Editing a nanobody against an excisionase

The target was an excisionase family DNA binding protein from Pseudonocardiaceae, or possibly one domain of it: MSLEVLNNSIRDDRVEPEDEPCRTDLPRPIVLTVKEACQVLRISRWTLYDLIRARAIETITIGRSRRIPVSSVSKYIERRLAEDLQ

The starting nanobody, numbered sequentially rather than by an antibody scheme: QVQLVESGGGLVQAEGSLRLSCLVSGDTSNVLSLGWYRQAPGKQREFVARIVLGIIISYADSVRGRFTISKDNSKKTLYLQMGSLQPEDTAVYYCRLYDGRSYWGQGTQVTVSS

The predicted pose of the binder on its target:
Amino acid sequence: MSLEVLNNSIRDDRVEPEDEPCRTDLPRPIVLTVKEACQVLRISRWTLYDLIRARAIETITIGRSRRIPVSSVSKYIERRLAEDLQ
Amino acid sequence: QVQLVESGGGLVQAEGSLRLSCLVSGDTSNVLSLGWYRQAPGKQREFVARIVLGIIISYADSVRGRFTISKDNSKKTLYLQMGSLQPEDTAVYYCRLYDGRSYWGQGTQVTVSS
């Protein structure tokens, strides 16, 4: 996933309002929604939840919402980079 | 569909510096990681530095503090600034792009003489 795709997911103008007070100066998200993580990795929600259940990607809960830390996605990518060397 | 071309290698004396470049062409809409690897004669290819998701930078312990990875999106170029070079840094340096598949450049030779 490129940086541009991640940024586009953050700035989606659909009718779902963004939470403006917390985002005025942040250049990049530290955590992702389930939708954003699927877009970043180019996988289905089904596949993402399989990875979460397998503990391949760690998540956190903020309020009632599941969020995926960018660091968790990065660790998953790093593991795949190591496996792909073989 | 993706092509990577490294340049900037050469012969340099110990404690010297070099800047490697990797020009990326083709479809880069899905890049997950850009990075540098190196392979010394008779050794396995090893990780040097990478940028993941365009923001998370990692270095091998052997180069931390001496090498700096960066990129210029407008030029579609990945860089590796190598400082305080030592003979053990002698290797062929490869650029890698990962988008679910790995793409490798041809490599550029770096030779550090004492």
């Amino acid at each position: 996933m490129s940086l541009e795709v991640l940024n586009n997911s953050i700035r989606d103008d659909r009718v779902e309002p963004e939470d403006e007070p917390c985002r005025t100066d942040l250049p990049r998200p530290i955590v992702l929604t389930v939708k954003e993580a699927c877009q970043v990795l180019r996988i289905s929600r089904w596949t993402l939840y399989d990875l979460i259940r397998a503990r391949a990607i760690e998540t956190i809960t903020i309020g009632r919402s599941r969020r995926i830390p960018v660091s968790s996605v990065s660790k998953y990518i790093e593991r795949r980079l190591a496996e792909d060397l073989q | 569909q993706v092509q990577l071309v490294e340049s900037g290698g050469g012969l340099v004396q110990a404690e010297g510096s070099l800047r490697l470049s990797c020009l990326v062409s083709g479809d880069t809409s899905n890049v997950l990681s850009l990075g540098w690897y190196r392979q010394a004669p008779g050794k396995q290819r090893e990780f040097v530095a990478r940028i993941v998701l365009g923001i998370i930078i990692s270095y091998a312990d052997s180069v931390r503090g001496r090498f700096t990875i960066s990129k210029d999106n407008s030029k579609k170029t990945l860089y590796l600034q190598m400082g305080s070079l030592q003979p053990e840094d002698t290797a062929v340096y490869y650029c890698r792009l990962y988008d679910g598949r790995s793409y490798w450049g041809q490599g550029t030779q770096v030779t550090v003489s004492s």

Every structure and every change in binding described here came from computation, not from measurement.

The first mutant was L32V, in the nanobody's CDR1, where leucine rested against the target's I77. The calculation strongly disfavored it, and the starting design remained the baseline. No reliable bound arrangement emerged. Valine is shorter and branches closer to the backbone, so it may have been unable to reach the same hydrophobic surface.

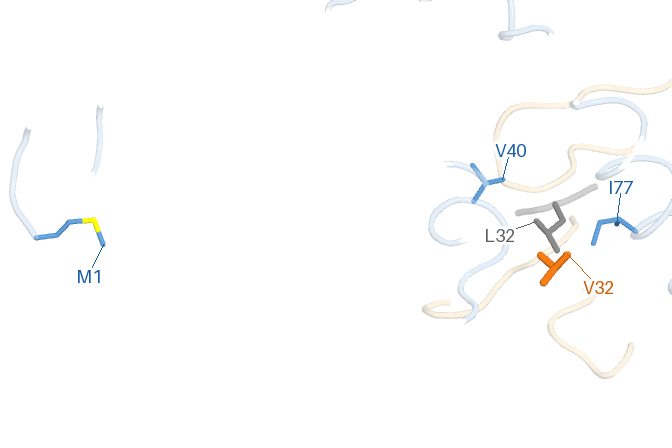
L32V with target residues V40 and I77, showing the old side chain in gray, the new one in orange and the target's residues in blue. Here and below, any dashes link polar atoms that lie close in one sampled model; the text follows the consensus of the predictions, so the two can differ.

Y98L replaced a CDR3 tyrosine that lay against I77, R80 and L81 on a target helix. This was predicted to be severely damaging and was dropped. The complex could not be modelled with confidence. Leucine is hydrophobic too, but probably could not cover those side chains as a broad, flat ring did.

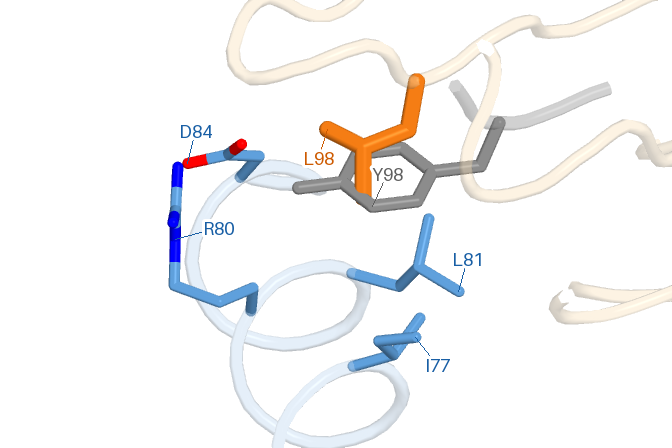
Y98L with target residues I77, R80, L81 and D84.

Next came N30H, in CDR1, where asparagine touched and hydrogen-bonded to R42 in a target loop. The edit was predicted to be advantageous and entered the baseline. Histidine kept both interactions, so the contacts alone did not explain the gain. Its ring may have offered the arginine a better surface to lie against.

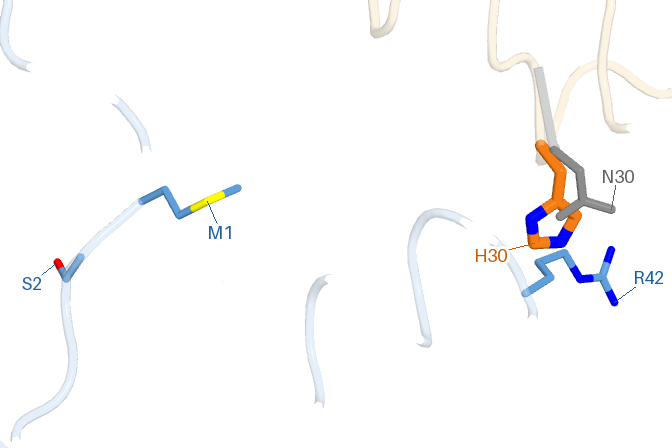
N30H with target residues M1, S2 and R42.

V52A+I55F changed two CDR2 residues. V52 sat against the target's S74 and I77, while I55 had no consistent contact in the baseline. The pair was predicted to be tolerated, with no real gain, and was not kept. A52 only grazed S74, but F55 reached target residues I10 and V70. The nanobody's R45 also met the target's L85, and its R50 formed a salt bridge with E78. Gains and losses may have cancelled.

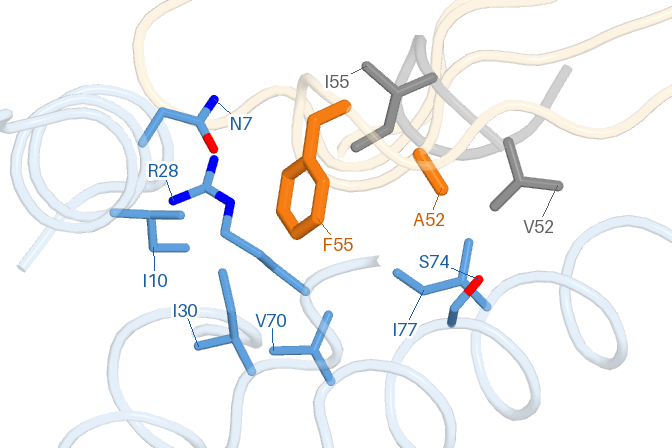
V52A+I55F with target residues including I10, V70, S74 and I77.

In I56W+S102H, the CDR2 isoleucine had touched the target's V70, and the CDR3 serine had hydrogen-bonded to its D84. The calculation disfavored this mutant, leaving the baseline unchanged. W56 spread over V70 and S74, and H102 leaned on L81 and D84, but the hydrogen bond disappeared, as did contact between the nanobody's R50 and the target's E78. Those losses may have outweighed the extra packing, though neither edit could be blamed individually.

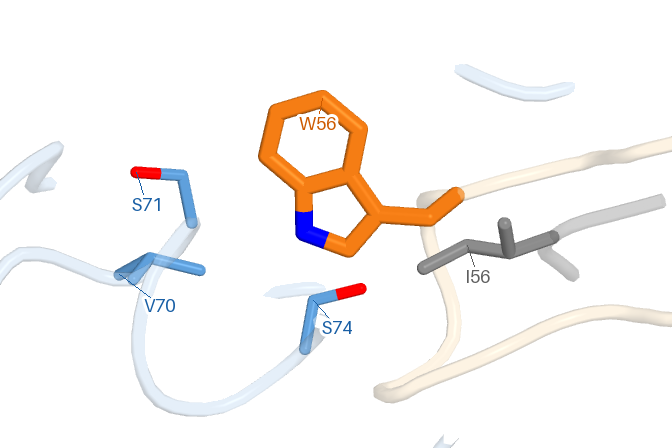
I56W with target residues V70, S71 and S74.

R96T removed a CDR3 arginine that lay against the target's L81, hydrogen-bonded to its backbone and formed a salt bridge with D84. It was predicted to destabilize the complex greatly and was discarded. No dependable binding position was found. Short, uncharged threonine presumably could replace neither arginine's reach nor its charge.

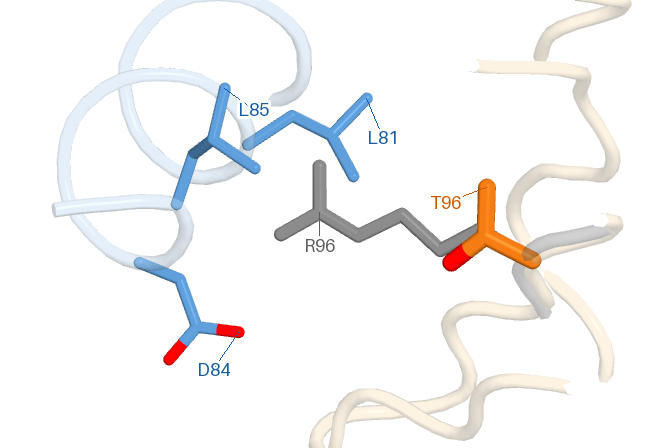
R96T, laid onto the earlier design's pose, with target residues L81, D84 and L85.

L32N altered the CDR1 leucine, which in this baseline touched the target's V40 as well as I77. The mutant was heavily disfavored by the calculation, so leucine stayed. The model gave no trustworthy complex. Asparagine is close to leucine in size, but burying its polar amide against hydrophobic side chains was probably costly.

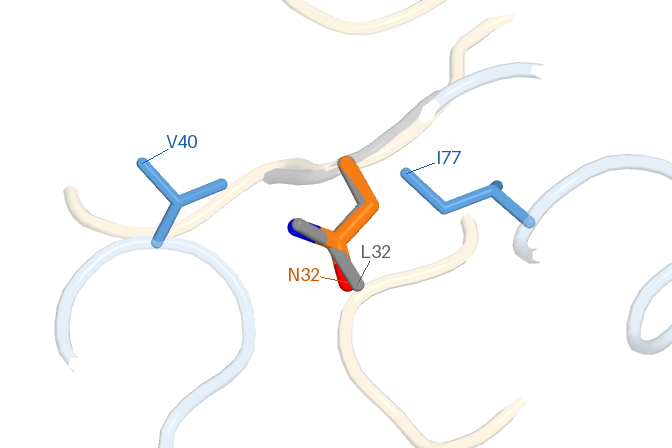
L32N, laid onto the earlier design's pose, with target residues V40 and I77.

V52I+Y98W enlarged the valine beside the target's S74 and I77 and the tyrosine beside its I77, R80 and L81. Together the edits were predicted to stabilize the complex, and both joined N30H in the baseline. I52 kept its neighbors and added E78, while W98 kept the tyrosine's contacts and hydrogen-bonded to D84. The nanobody's V31 also met the target's L3. Slightly larger side chains of similar character probably fitted the helix more fully, but the credit could not be divided between them.

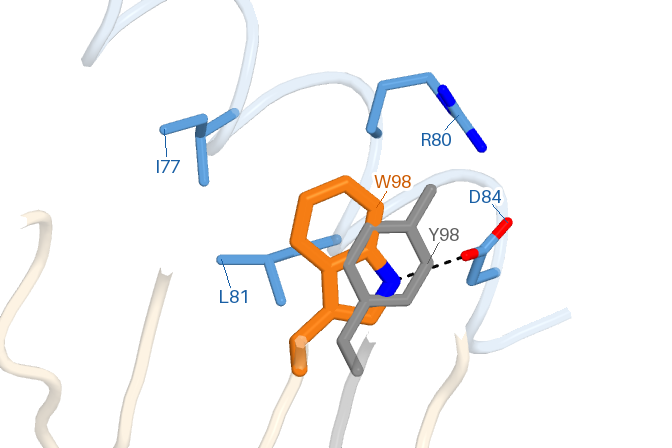
Y98W with target residues I77, R80, L81 and D84.

S33E put a glutamate in CDR1, where serine had touched the target's L81. The prediction was that this would be highly damaging, and it was rejected. E33 still touched L81, but the nanobody shifted. Its V31 lost the target's L3 and its L32 lost V40, although L53 picked up V40 and S102 hydrogen-bonded to D84. A longer, charged side chain was probably hard to accommodate against leucine.

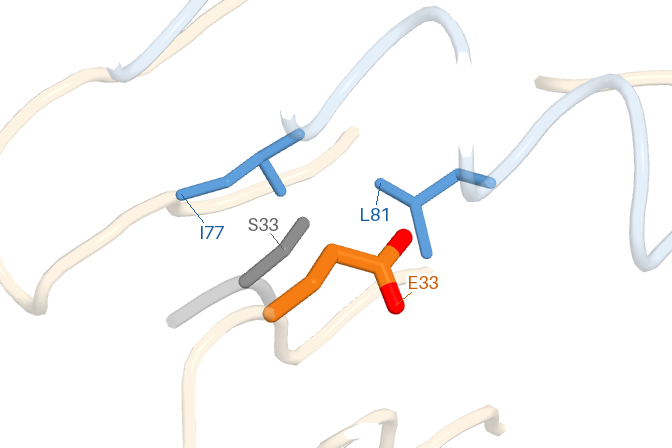
S33E with target residues I77 and L81.

S102K changed the CDR3 serine, which by then only brushed the target's D84. The calculation came out strongly against it, and the baseline held. Despite the opposite charges, lysine made no salt bridge and hardly met D84. The nanobody moved, and its V31 lost the target's L3. The contacts did little to explain so large a penalty, though extra bulk may have been unwelcome here.

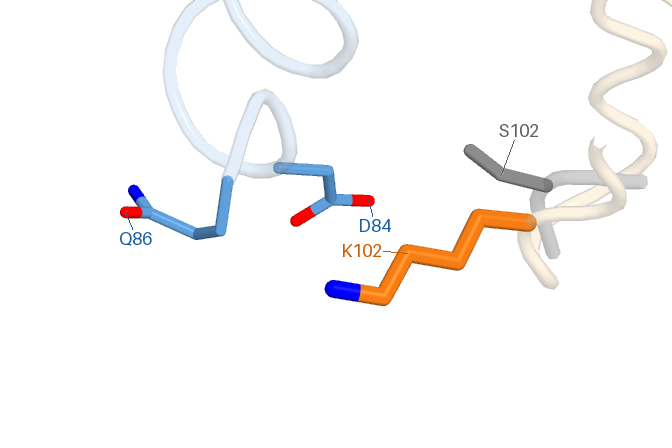
S102K with target residues D84 and Q86.

G100W gave a large side chain to a CDR3 position where glycine had only skimmed the target's R80 and D84. It was favored by the calculation and was added to the baseline. The tryptophan settled against target residues L41, I43, Y76 and R80 and hydrogen-bonded to the backbone of L41. The nanobody's L32 gained contact with L41 too. The indole ring apparently covered a largely hydrophobic patch that glycine had left unused, while also satisfying its own polar NH.

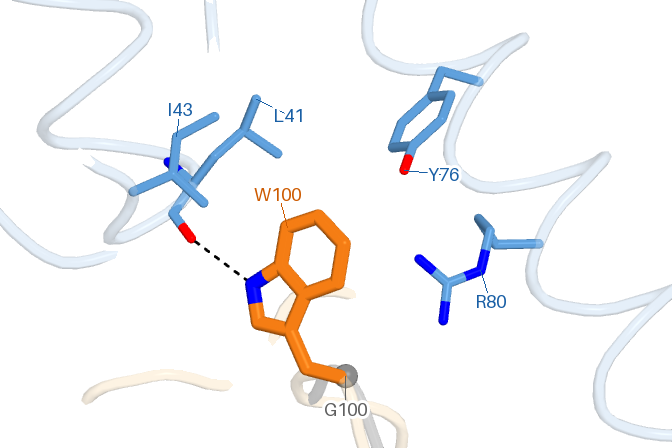
G100W with target residues L41, I43, Y76 and R80.

W98I replaced the tryptophan that covered the target's I77, R80 and L81 and hydrogen-bonded to D84. A large destabilization was predicted, so tryptophan was retained. The mutant had no convincing placement on the target. Alongside Y98L, this suggested that position 98 needed an aromatic ring, perhaps with a hydrogen-bond donor, and that hydrophobicity alone was insufficient.

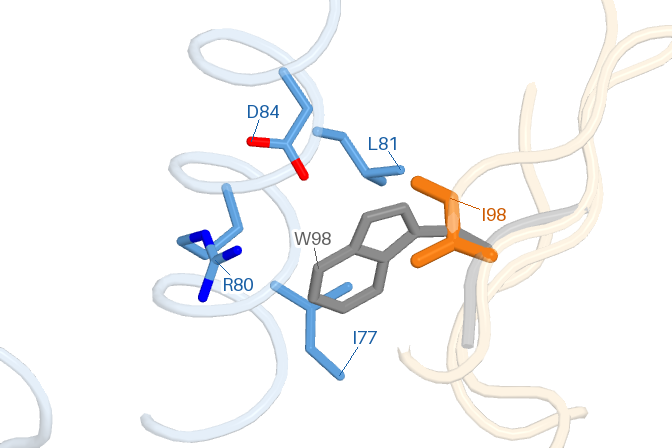
W98I, laid onto the earlier design's pose, with target residues I77, R80, L81 and D84.

S29N+L32F paired two CDR1 edits. The serine had lightly touched the target's R42, and the leucine had rested on L41 and I77. The combination was predicted to be very damaging and was set aside. N29 made no lasting contact. F32 kept leucine's neighbors and added R42, and the nanobody's H30 gained a backbone hydrogen bond with R42, but its R50 lost the target's E78. These contacts did not readily explain the result. Phenylalanine may have fitted a leucine-shaped space poorly, though S29N could have contributed.

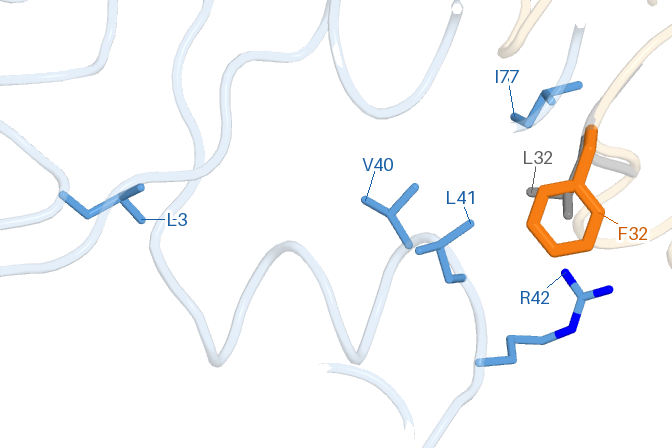
L32F with target residues including V40, L41, R42 and I77.

S33A trimmed the hydroxyl from the serine beside the target's L81. The calculation was essentially indifferent, and serine stayed in the baseline. Alanine kept the same contact. Taken with S33E, this suggested that being small and uncharged mattered more here than carrying a hydroxyl.

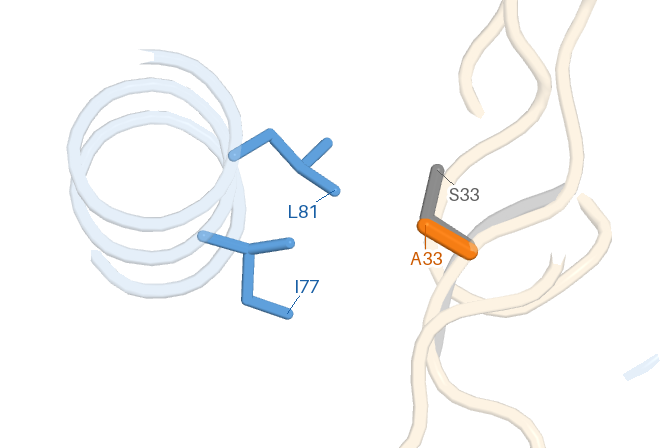
S33A with target residues I77 and L81.

S29P placed a proline in CDR1, where serine made glancing contact with the target's R42. It was predicted to be tolerated but no better, and was not carried forward. P29 had no persistent contact, and the nanobody's R50 lost the target's E78. Position 29 seemed to contribute little to the interface.

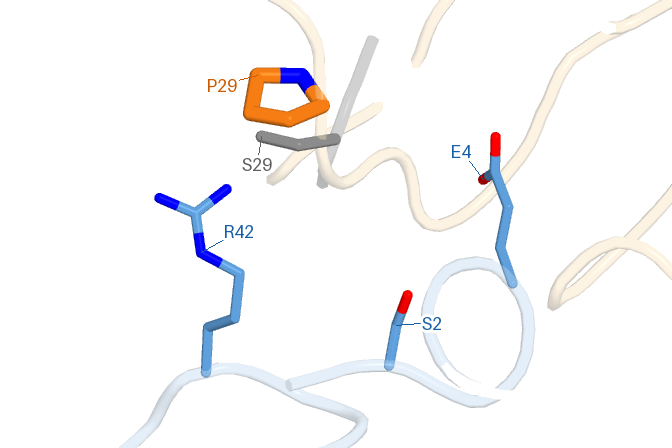
S29P with target residues S2, E4 and R42.

G54H changed a CDR2 glycine that had no regular contact with the target. Predicted binding stayed about the same, and so the glycine remained. H54 reached target residues L3 and N7, while the nanobody's R50 formed a salt bridge with E78 and its I56 met S74. These additions brought no clear benefit, perhaps because they were exposed to solvent or offset by the cost of replacing a flexible loop glycine.

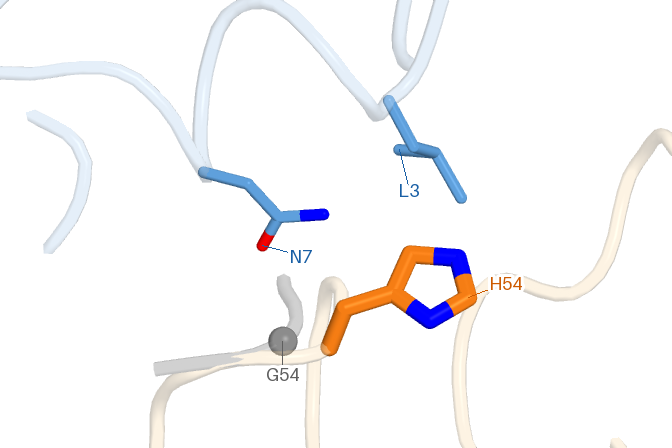
G54H with target residues L3 and N7.

The best design overall carried N30H+V52I+Y98W+G100W. The calculation strongly favored it over the starting nanobody, and its interface was modelled with confidence.

Its sequence was: QVQLVESGGGLVQAEGSLRLSCLVSGDTSHVLSLGWYRQAPGKQREFVARIILGIIISYADSVRGRFTISKDNSKKTLYLQMGSLQPEDTAVYYCRLWDWRSYWGQGTQVTVSS

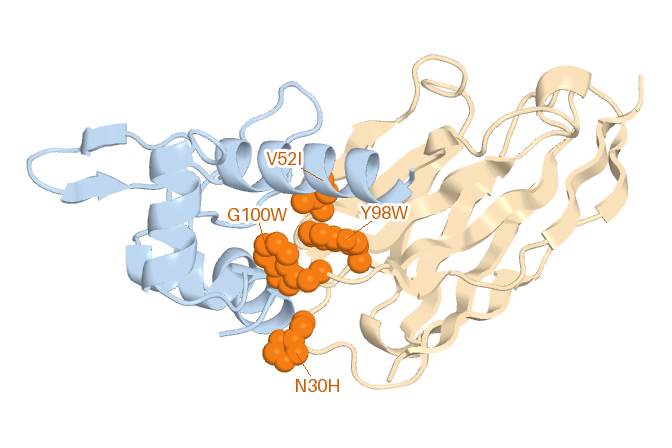
The whole final complex, with the target in pale blue, the nanobody in pale orange and the side chains that differ from the start as orange spheres.

For this target, the predictions favored broad hydrophobic coverage of the helix face around I77, R80 and L81, reinforced by a few hydrogen bonds. On the nanobody, that meant an aromatic residue at 98, a tryptophan at 100 to reach the target's L41, I43 and Y76, and a long, positively charged arginine at 96 to meet the backbone of L81 near D84. They also favored leucine at 32, a small uncharged residue at 33 and histidine at 30 beside the target's R42. Isoleucine at 52 was favored in combination with W98. The nanobody's R50 and L53 lined the same helix, and its framework residues Y37 and W104 flanked the target's L85, but none of these four was edited.

The predictions argued against aliphatic residues at 98, a shorter or polar replacement at 32, glutamate at 33, threonine at 96 and lysine at 102. Mutants that added peripheral contacts through positions 54 to 56 brought no net predicted gain. What the calculation favored was keeping the central contacts intact and extending them onto the neighboring hydrophobic patch.